The starting design was a 92-residue minibinder set against a largely helical face of the transcriptional repressor NrdR from Actinobacillus pleuropneumoniae serotype 3. All structures here were computed rather than measured, as was every judgment of whether a change helped, hurt or preserved binding.

Target sequence: MRCPFCAAEETKVVDSRLAADGYQIRRRRECTSCKERFTTFESAELVVPYVIKNNGNRVPSDANKLRVSLSRALEKRPVSADDLEKAISKIIIQLQSTGEREVPSKLVGSLAMDALKQLDKVAYIRFASVYLSFDDIEEFTKEIEKLRE

Starting binder sequence: GRTYRLFRRRFSAKDNFLSDEEAVVFPLVLREGDAVVRFLLHINPERKILILYSVPSKNETELDKRKEREYAEAIVRVFRNNLGYEVEVRRV

Here is the predicted structure of the unmutated complex.
Amino acid sequence: MRCPFCAAEETKVVDSRLAADGYQIRRRRECTSCKERFTTFESAELVVPYVIKNNGNRVPSDANKLRVSLSRALEKRPVSADDLEKAISKIIIQLQSTGEREVPSKLVGSLAMDALKQLDKVAYIRFASVYLSFDDIEEFTKEIEKLRE
Amino acid sequence: GRTYRLFRRRFSAKDNFLSDEEAVVFPLVLREGDAVVRFLLHINPERKILILYSVPSKNETELDKRKEREYAEAIVRVFRNNLGYEVEVRRV
Repeated sequence: MRCPFCAAEETKVVDSRLAADGYQIRRRRECTSCKERFTTFESAELVVPYVIKNNGNRVPSDANKLRVSLSRALEKRPVSADDLEKAISKIIIQLQSTGEREVPSKLVGSLAMDALKQLDKVAYIRFASVYLSFDDIEEFTKEIEKLRE
Repeated sequence: GRTYRLFRRRFSAKDNFLSDEEAVVFPLVLREGDAVVRFLLHINPERKILILYSVPSKNETELDKRKEREYAEAIVRVFRNNLGYEVEVRRV
């Protein structure tokens, strides 16, 4: 890590301790050149990535858009609001777990499909019929075949 | 969409289409090159019944008709074999 005082490229850690109820690591660092000491904090960066649409546009991930899309697929299906919200939260966590700043829209759709497969098979089929662009019938039939699993 | 609305109007009073609270109804549009094939899926998941309606396009070609038959057969196969559904095909 670069020294903030003299811009030397090397600083060393001289102390490390947990902070913020274990969610952060507080470190004391010393510059090997100018001997100045400073404190750094390390925390998880939970970034919800941008979605790259097919036209190349970047949009932020949006839990409300997911909710609207999944709710449409689940219309008339016996799935509780709590189970829907848990599924949305799981998709967001999965996107965060990639560690990527940007993800293709295809990944978001795939995660939504996986969630619907666990929630309701008919909703899965309905979502696939709207969300996926099929070049031929074989792509549709492949998605239905996954429901046996 | 327009296809779904027209289809519902044609069948709603006769087949109890709108009153089937157990049924899930949605369109499926399949595009391959210049061919466009449209279906309406009427699924009763409790009874495991699919009614597959084919919906002809305004300017339906012989290629469209051939793709319709191929696609209907594939849909019937996966619903019967993979999901255990009884399937009936109807042409609008």

The binder's first strand ran across the site. Its V24 lay against target V122, F26 against I125, R126 and S129, L28 against S129 and F140, and L30 against F134. Alongside, the binder's second helix laid Y71, A74, I75, V78, F79, N82 and L83 over target I125, I137, F140, T141, I144, E145 and L147. Binder I43 and P45 also met target V122, with P45 reaching R77, and the backbones of binder A23 and P27 hydrogen-bonded to target K76 and S129, respectively.

Each step was made on, and compared with, the best design so far, called the reference.

With F26→Y applied in the first step, binding to the target was presumably much reduced. On the binder's first strand, F26 had rested against target I125, R126 and S129, whereas the variant could not be placed on the target reliably. Tyrosine adds only a hydroxyl, so the ring may occupy a close-fitting space with no room or hydrogen-bond partner for a polar tip.

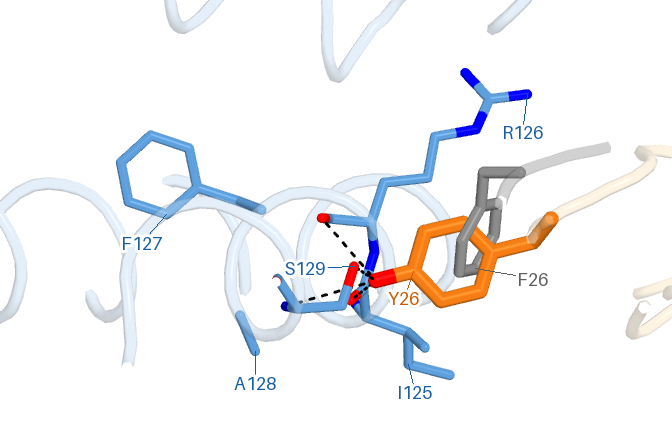
F26→Y beside target I125, R126 and S129, with the old side chain in gray, the new one in orange and the target's residues in blue. In every panel, a dashed line is a polar contact in that particular model; the text goes by what most predictions agree on, which may be fewer bonds.

Looked at V24→Y, on the same strand. Predicted call: it reduced binding sharply. The valine had made a compact nonpolar contact with target V122, and with tyrosine there was no dependable model of the complex. A large ring probably could not fit where the short side chain had been.

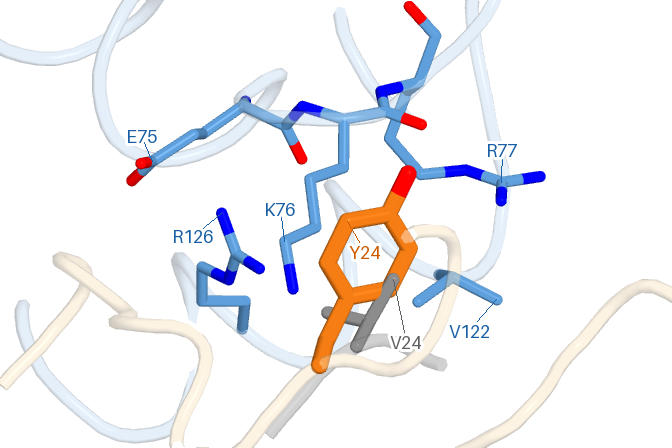
V24→Y laid onto the earlier design's pose, near target K76, R77, V122 and R126.

R31→H left predicted binding about unchanged. Arginine, further along the strand, had only grazed target F134 and D135. With histidine, the backbone at this position hydrogen-bonded to the backbone of F134. Such a bond needs no particular side chain, and its appearance was not enough to displace the reference.

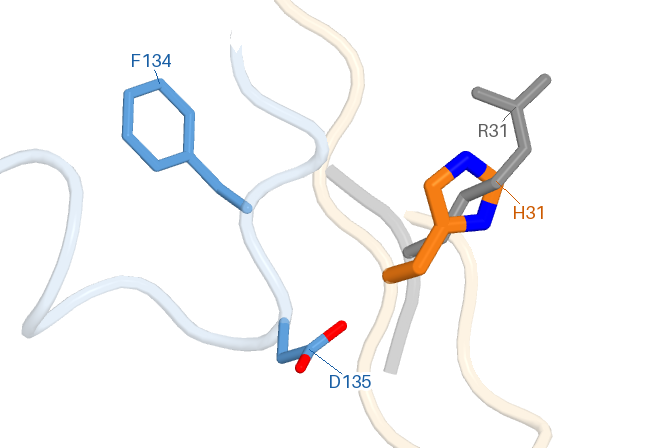
R31→H with target F134 and D135.

The binder with V24→E was predicted to underperform the reference by a wide margin. Valine's contact with target V122 gave way to an uncertain placement of the whole binder. Although target K76, R77 and R126 offer positive charge nearby, putting a carboxylate against V122 probably cost more than they could repay. Together with the tyrosine result, this suggested a position suited to something both small and nonpolar.

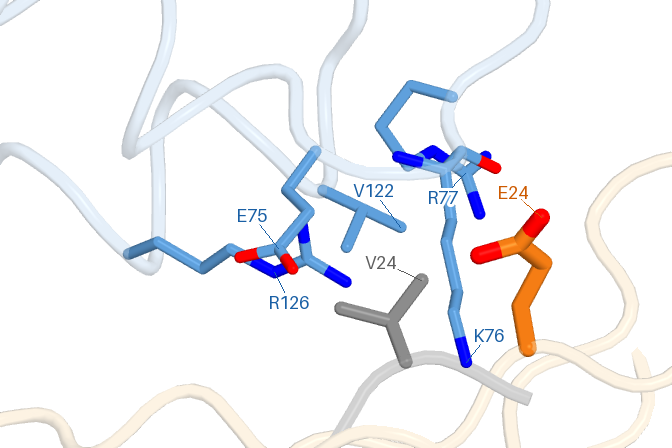
V24→E among target K76, R77, V122 and R126.

With L30→I, the predicted affinity for the target rose. Leucine had leaned on target F134, while isoleucine, from the same place on the strand, met D136 and I137. Binder R31 also gained the backbone hydrogen bond to target F134, and binder F79 reached target I144. That bond had brought no clear benefit with R31→H, so the new nonpolar contacts seemed the likelier explanation. The substitution was carried forward into the new reference.

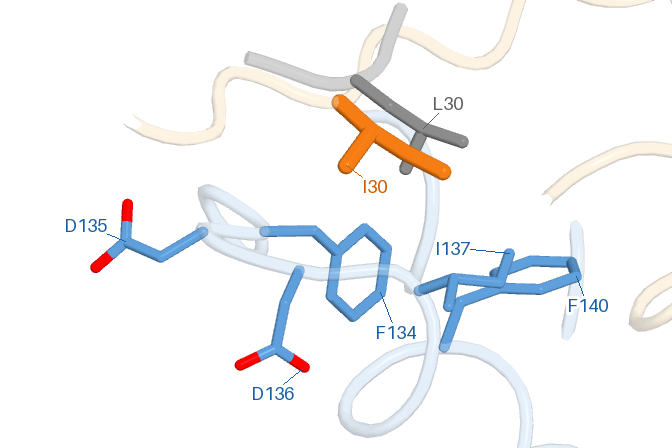
L30→I with target F134, D135, D136, I137 and F140.

With L83→E applied, binding was presumably far weaker. L83, on the binder's second helix, had nestled against target I144 and L147, and the glutamate variant had no trustworthy bound arrangement. A charged group pressed onto those hydrocarbon side chains would give up water for little return, which plausibly explains the loss.

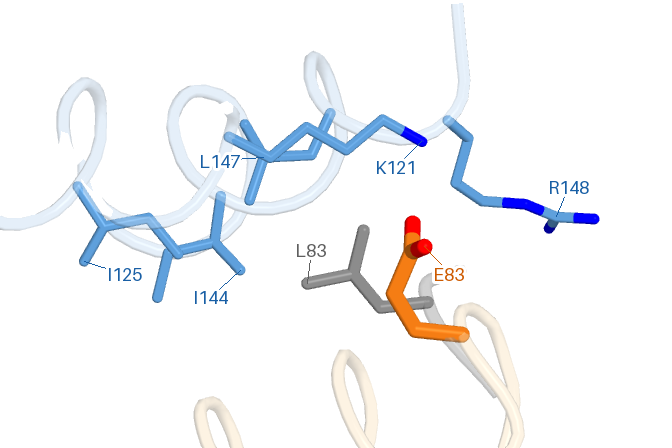
L83→E near target K121, I125, I144, L147 and R148.

Looked at R31→K. Predicted call: no real effect on binding. Lysine kept both the positive charge and the strand's backbone hydrogen bond to target F134, as one would expect of a contact made through the main chain. The reference retained arginine.

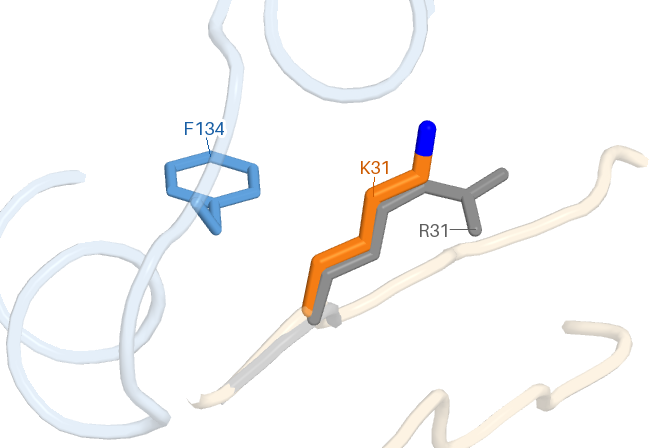
R31→K beside target F134.

F26→L greatly weakened predicted binding. The strand lost the ring that had covered target I125, R126 and S129, and no convincing complex emerged. Leucine is nonpolar too, but smaller and not flat, so hydrophobicity alone appeared insufficient. With tyrosine also disfavored, the site seemed to call for an aromatic ring without a polar group.

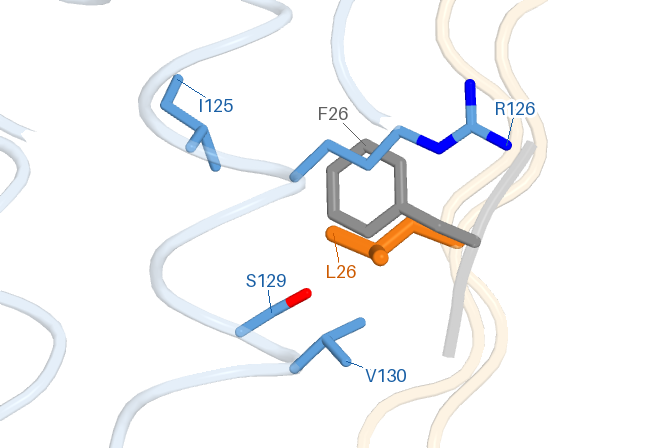
F26→L laid onto the earlier design's pose, with target I125, R126, S129 and V130.

The binder with Y85→I was predicted to outbind the reference. The tyrosine, in a loop after the second helix, had only brushed target V122, and isoleucine made no consistent contact with the target at all. The gains lay elsewhere: binder V24 met target R126, binder E32 met target D135, and binder N82 met target R148. The smaller side chain may have let the binder settle differently, but the contacts at position 85 did not themselves explain the result. This design, carrying L30→I + Y85→I, became the reference.

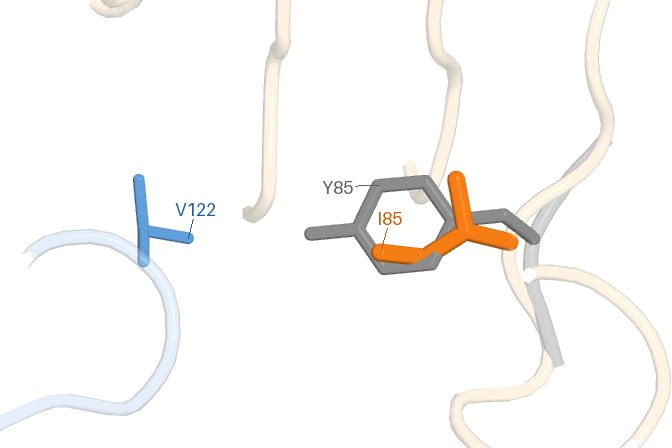
Y85→I with target V122.

With L28→V, the predicted affinity fell steeply. In the reference, L28 extended from the first strand to target S129, F134 and F140, but the valine variant found no well-defined position on the target. Valine suits a strand, yet it is a carbon shorter and probably left a gap beside the target's aromatic rings.

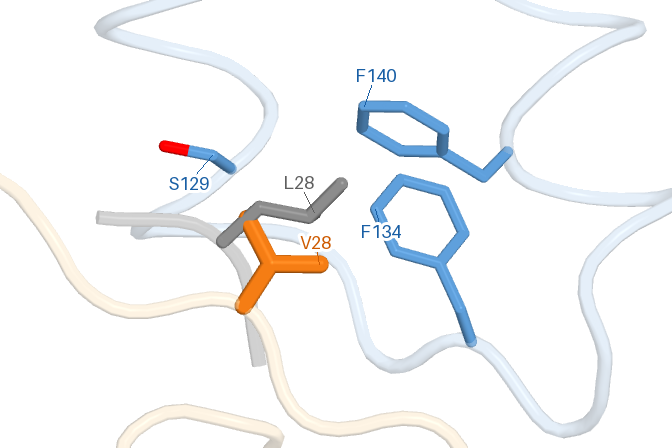
L28→V facing target S129, F134 and F140.

With R31→K applied again, now alongside Y85→I, binding was presumably maintained. The backbone hydrogen bond to target F134 persisted, and another appeared between the backbones of binder N82 and target E149, without an evident benefit. Position 31 again seemed fairly indifferent to its side chain, and the substitution was not kept.

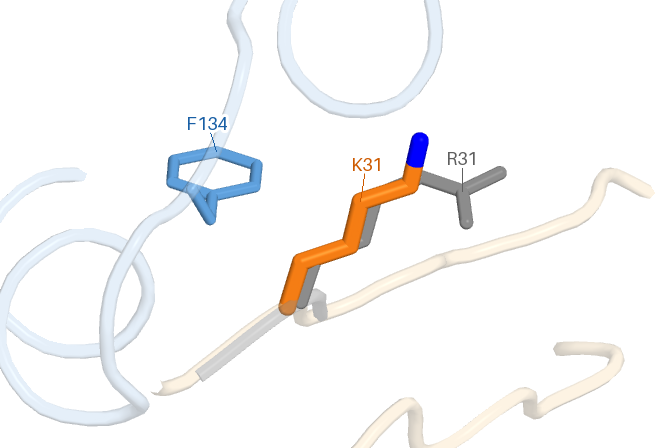
R31→K next to target F134.

Looked at L83→I. Predicted call: binding stayed roughly level. Leucine had touched target I144 and L147 from the second helix, while isoleucine kept only L147. Elsewhere, binder I43 picked up target I125, and binder I30 lost a contact with target F134 that it had in the reference. Set beside the glutamate result, this suggested that nonpolar character mattered more here than exact shape. Leucine stayed.

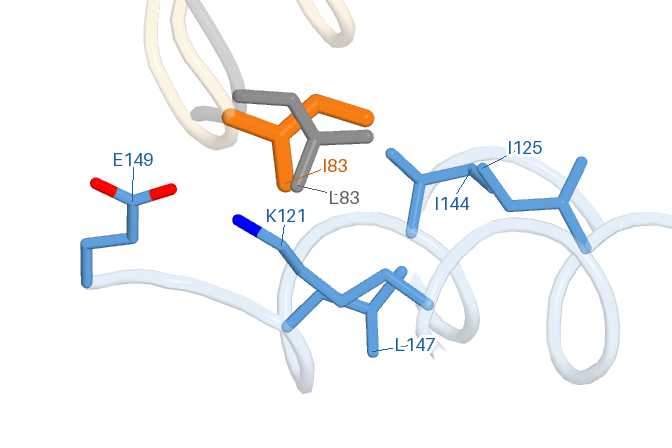
L83→I near target K121, I125, I144, L147 and E149.

I30→M left predicted binding essentially where it was. Isoleucine had been in contact with target F134, D136 and I137, and methionine retained only I137. Binder P27 gained target V130, while the A23 hydrogen bond to target K76, the R31 backbone bond to target F134 and the E32 contact with target D135 all disappeared. Those peripheral contacts therefore looked dispensable. Isoleucine and methionine both reached target I137, as the original leucine had not, so that may be the useful contact at this position. The reference kept isoleucine.

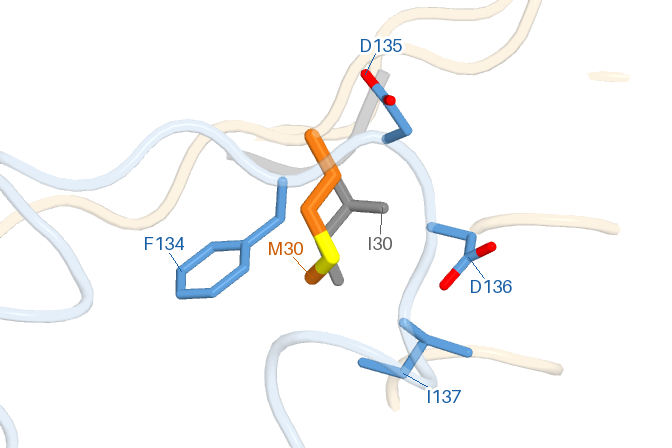
I30→M with target F134, D135, D136 and I137.

The binder with E22→Q was predicted to match the reference. In the loop before the first strand, glutamate had made only glancing contact with target R77, and the glutamine variant formed a backbone hydrogen bond to it. Meanwhile binder A23 lost its bond to target K76, and binder R8 came close to that lysine, bringing positive charges together. These changes may have offset one another, and the glutamate's charge did not appear essential. The substitution was not carried forward.

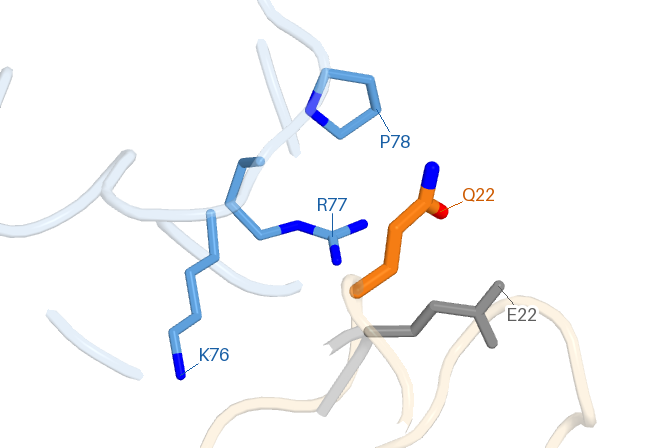
E22→Q beside target K76, R77 and P78.

With L28→F, the predicted affinity dropped heavily. The leucine's fit against target S129, F134 and F140 was lost to a complex that could not be modelled with any assurance. Pairing aromatic rings can be favorable, but another ring probably crowded this spot. Since valine had also fared badly, the space appeared closely matched to leucine.

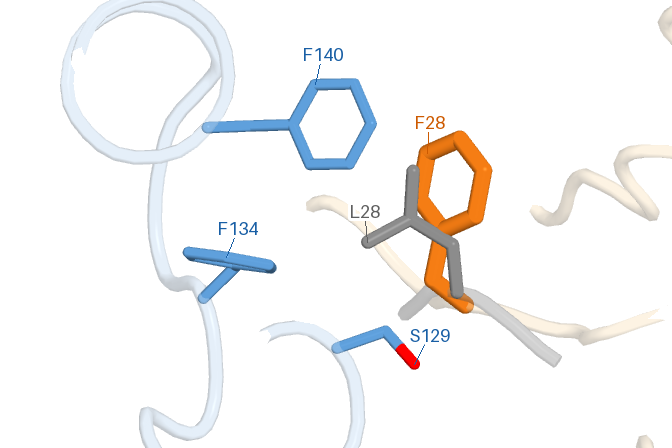
L28→F facing target S129, F134 and F140.

With F26→L applied again, this time alongside Y85→I, binding was presumably much reduced. As before, removing the ring from target I125, R126 and S129 left the binder's placement unresolved. The improvement at position 85 apparently could not make up for it, and the reference kept phenylalanine.

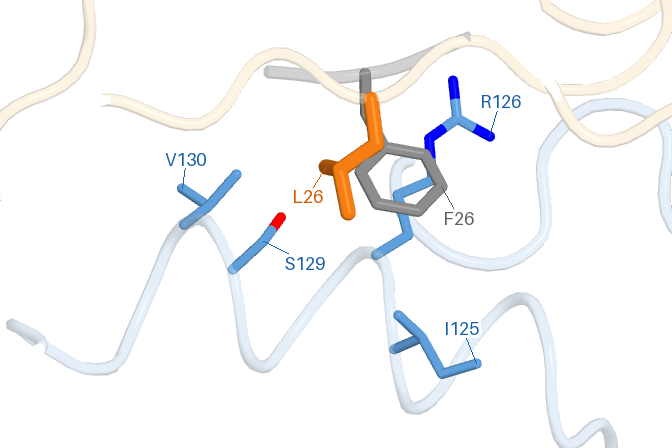
F26→L laid onto the earlier design's pose, beside target I125, R126, S129 and V130.

The best design overall was the one with L30→I + Y85→I. It was predicted to bind far better than the starting design, and its interface was modelled with confidence, including a salt bridge between binder E46 and target R77.

Final binder sequence: GRTYRLFRRRFSAKDNFLSDEEAVVFPLVIREGDAVVRFLLHINPERKILILYSVPSKNETELDKRKEREYAEAIVRVFRNNLGIEVEVRRV

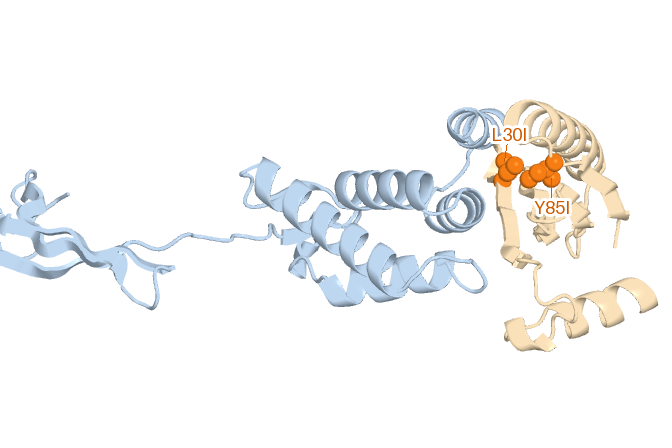
The whole final complex, with the target in pale blue, the binder in pale orange and the side chains that differ from the start as orange spheres.

For this target, the predictions favor a strand presenting closely fitted nonpolar side chains. They point to a small one such as valine at binder position 24 against target V122 and R126, phenylalanine at 26 over target I125, R126 and S129, and leucine at 28 against target S129, F134 and F140. At 30 they favor isoleucine, or about equally methionine, reaching target I137.

On the adjoining helix, they favor leucine or isoleucine at binder position 83, next to target L147. Binder Y71, A74, I75, V78 and F79 cover the nonpolar surface around target I137, F140 and I144, though their individual importance was not tested. Isoleucine is preferred to tyrosine at binder position 85, probably for an indirect reason, while 22 and 31 tolerated the polar replacements tried, and extra backbone hydrogen bonds at the edges brought no clear predicted gain.

The predictions argue against a negative charge at binder position 24 or 83, a bulky ring at 24 or 28, a shorter side chain at 28, and either adding a hydroxyl to the ring at 26 or exchanging it for leucine.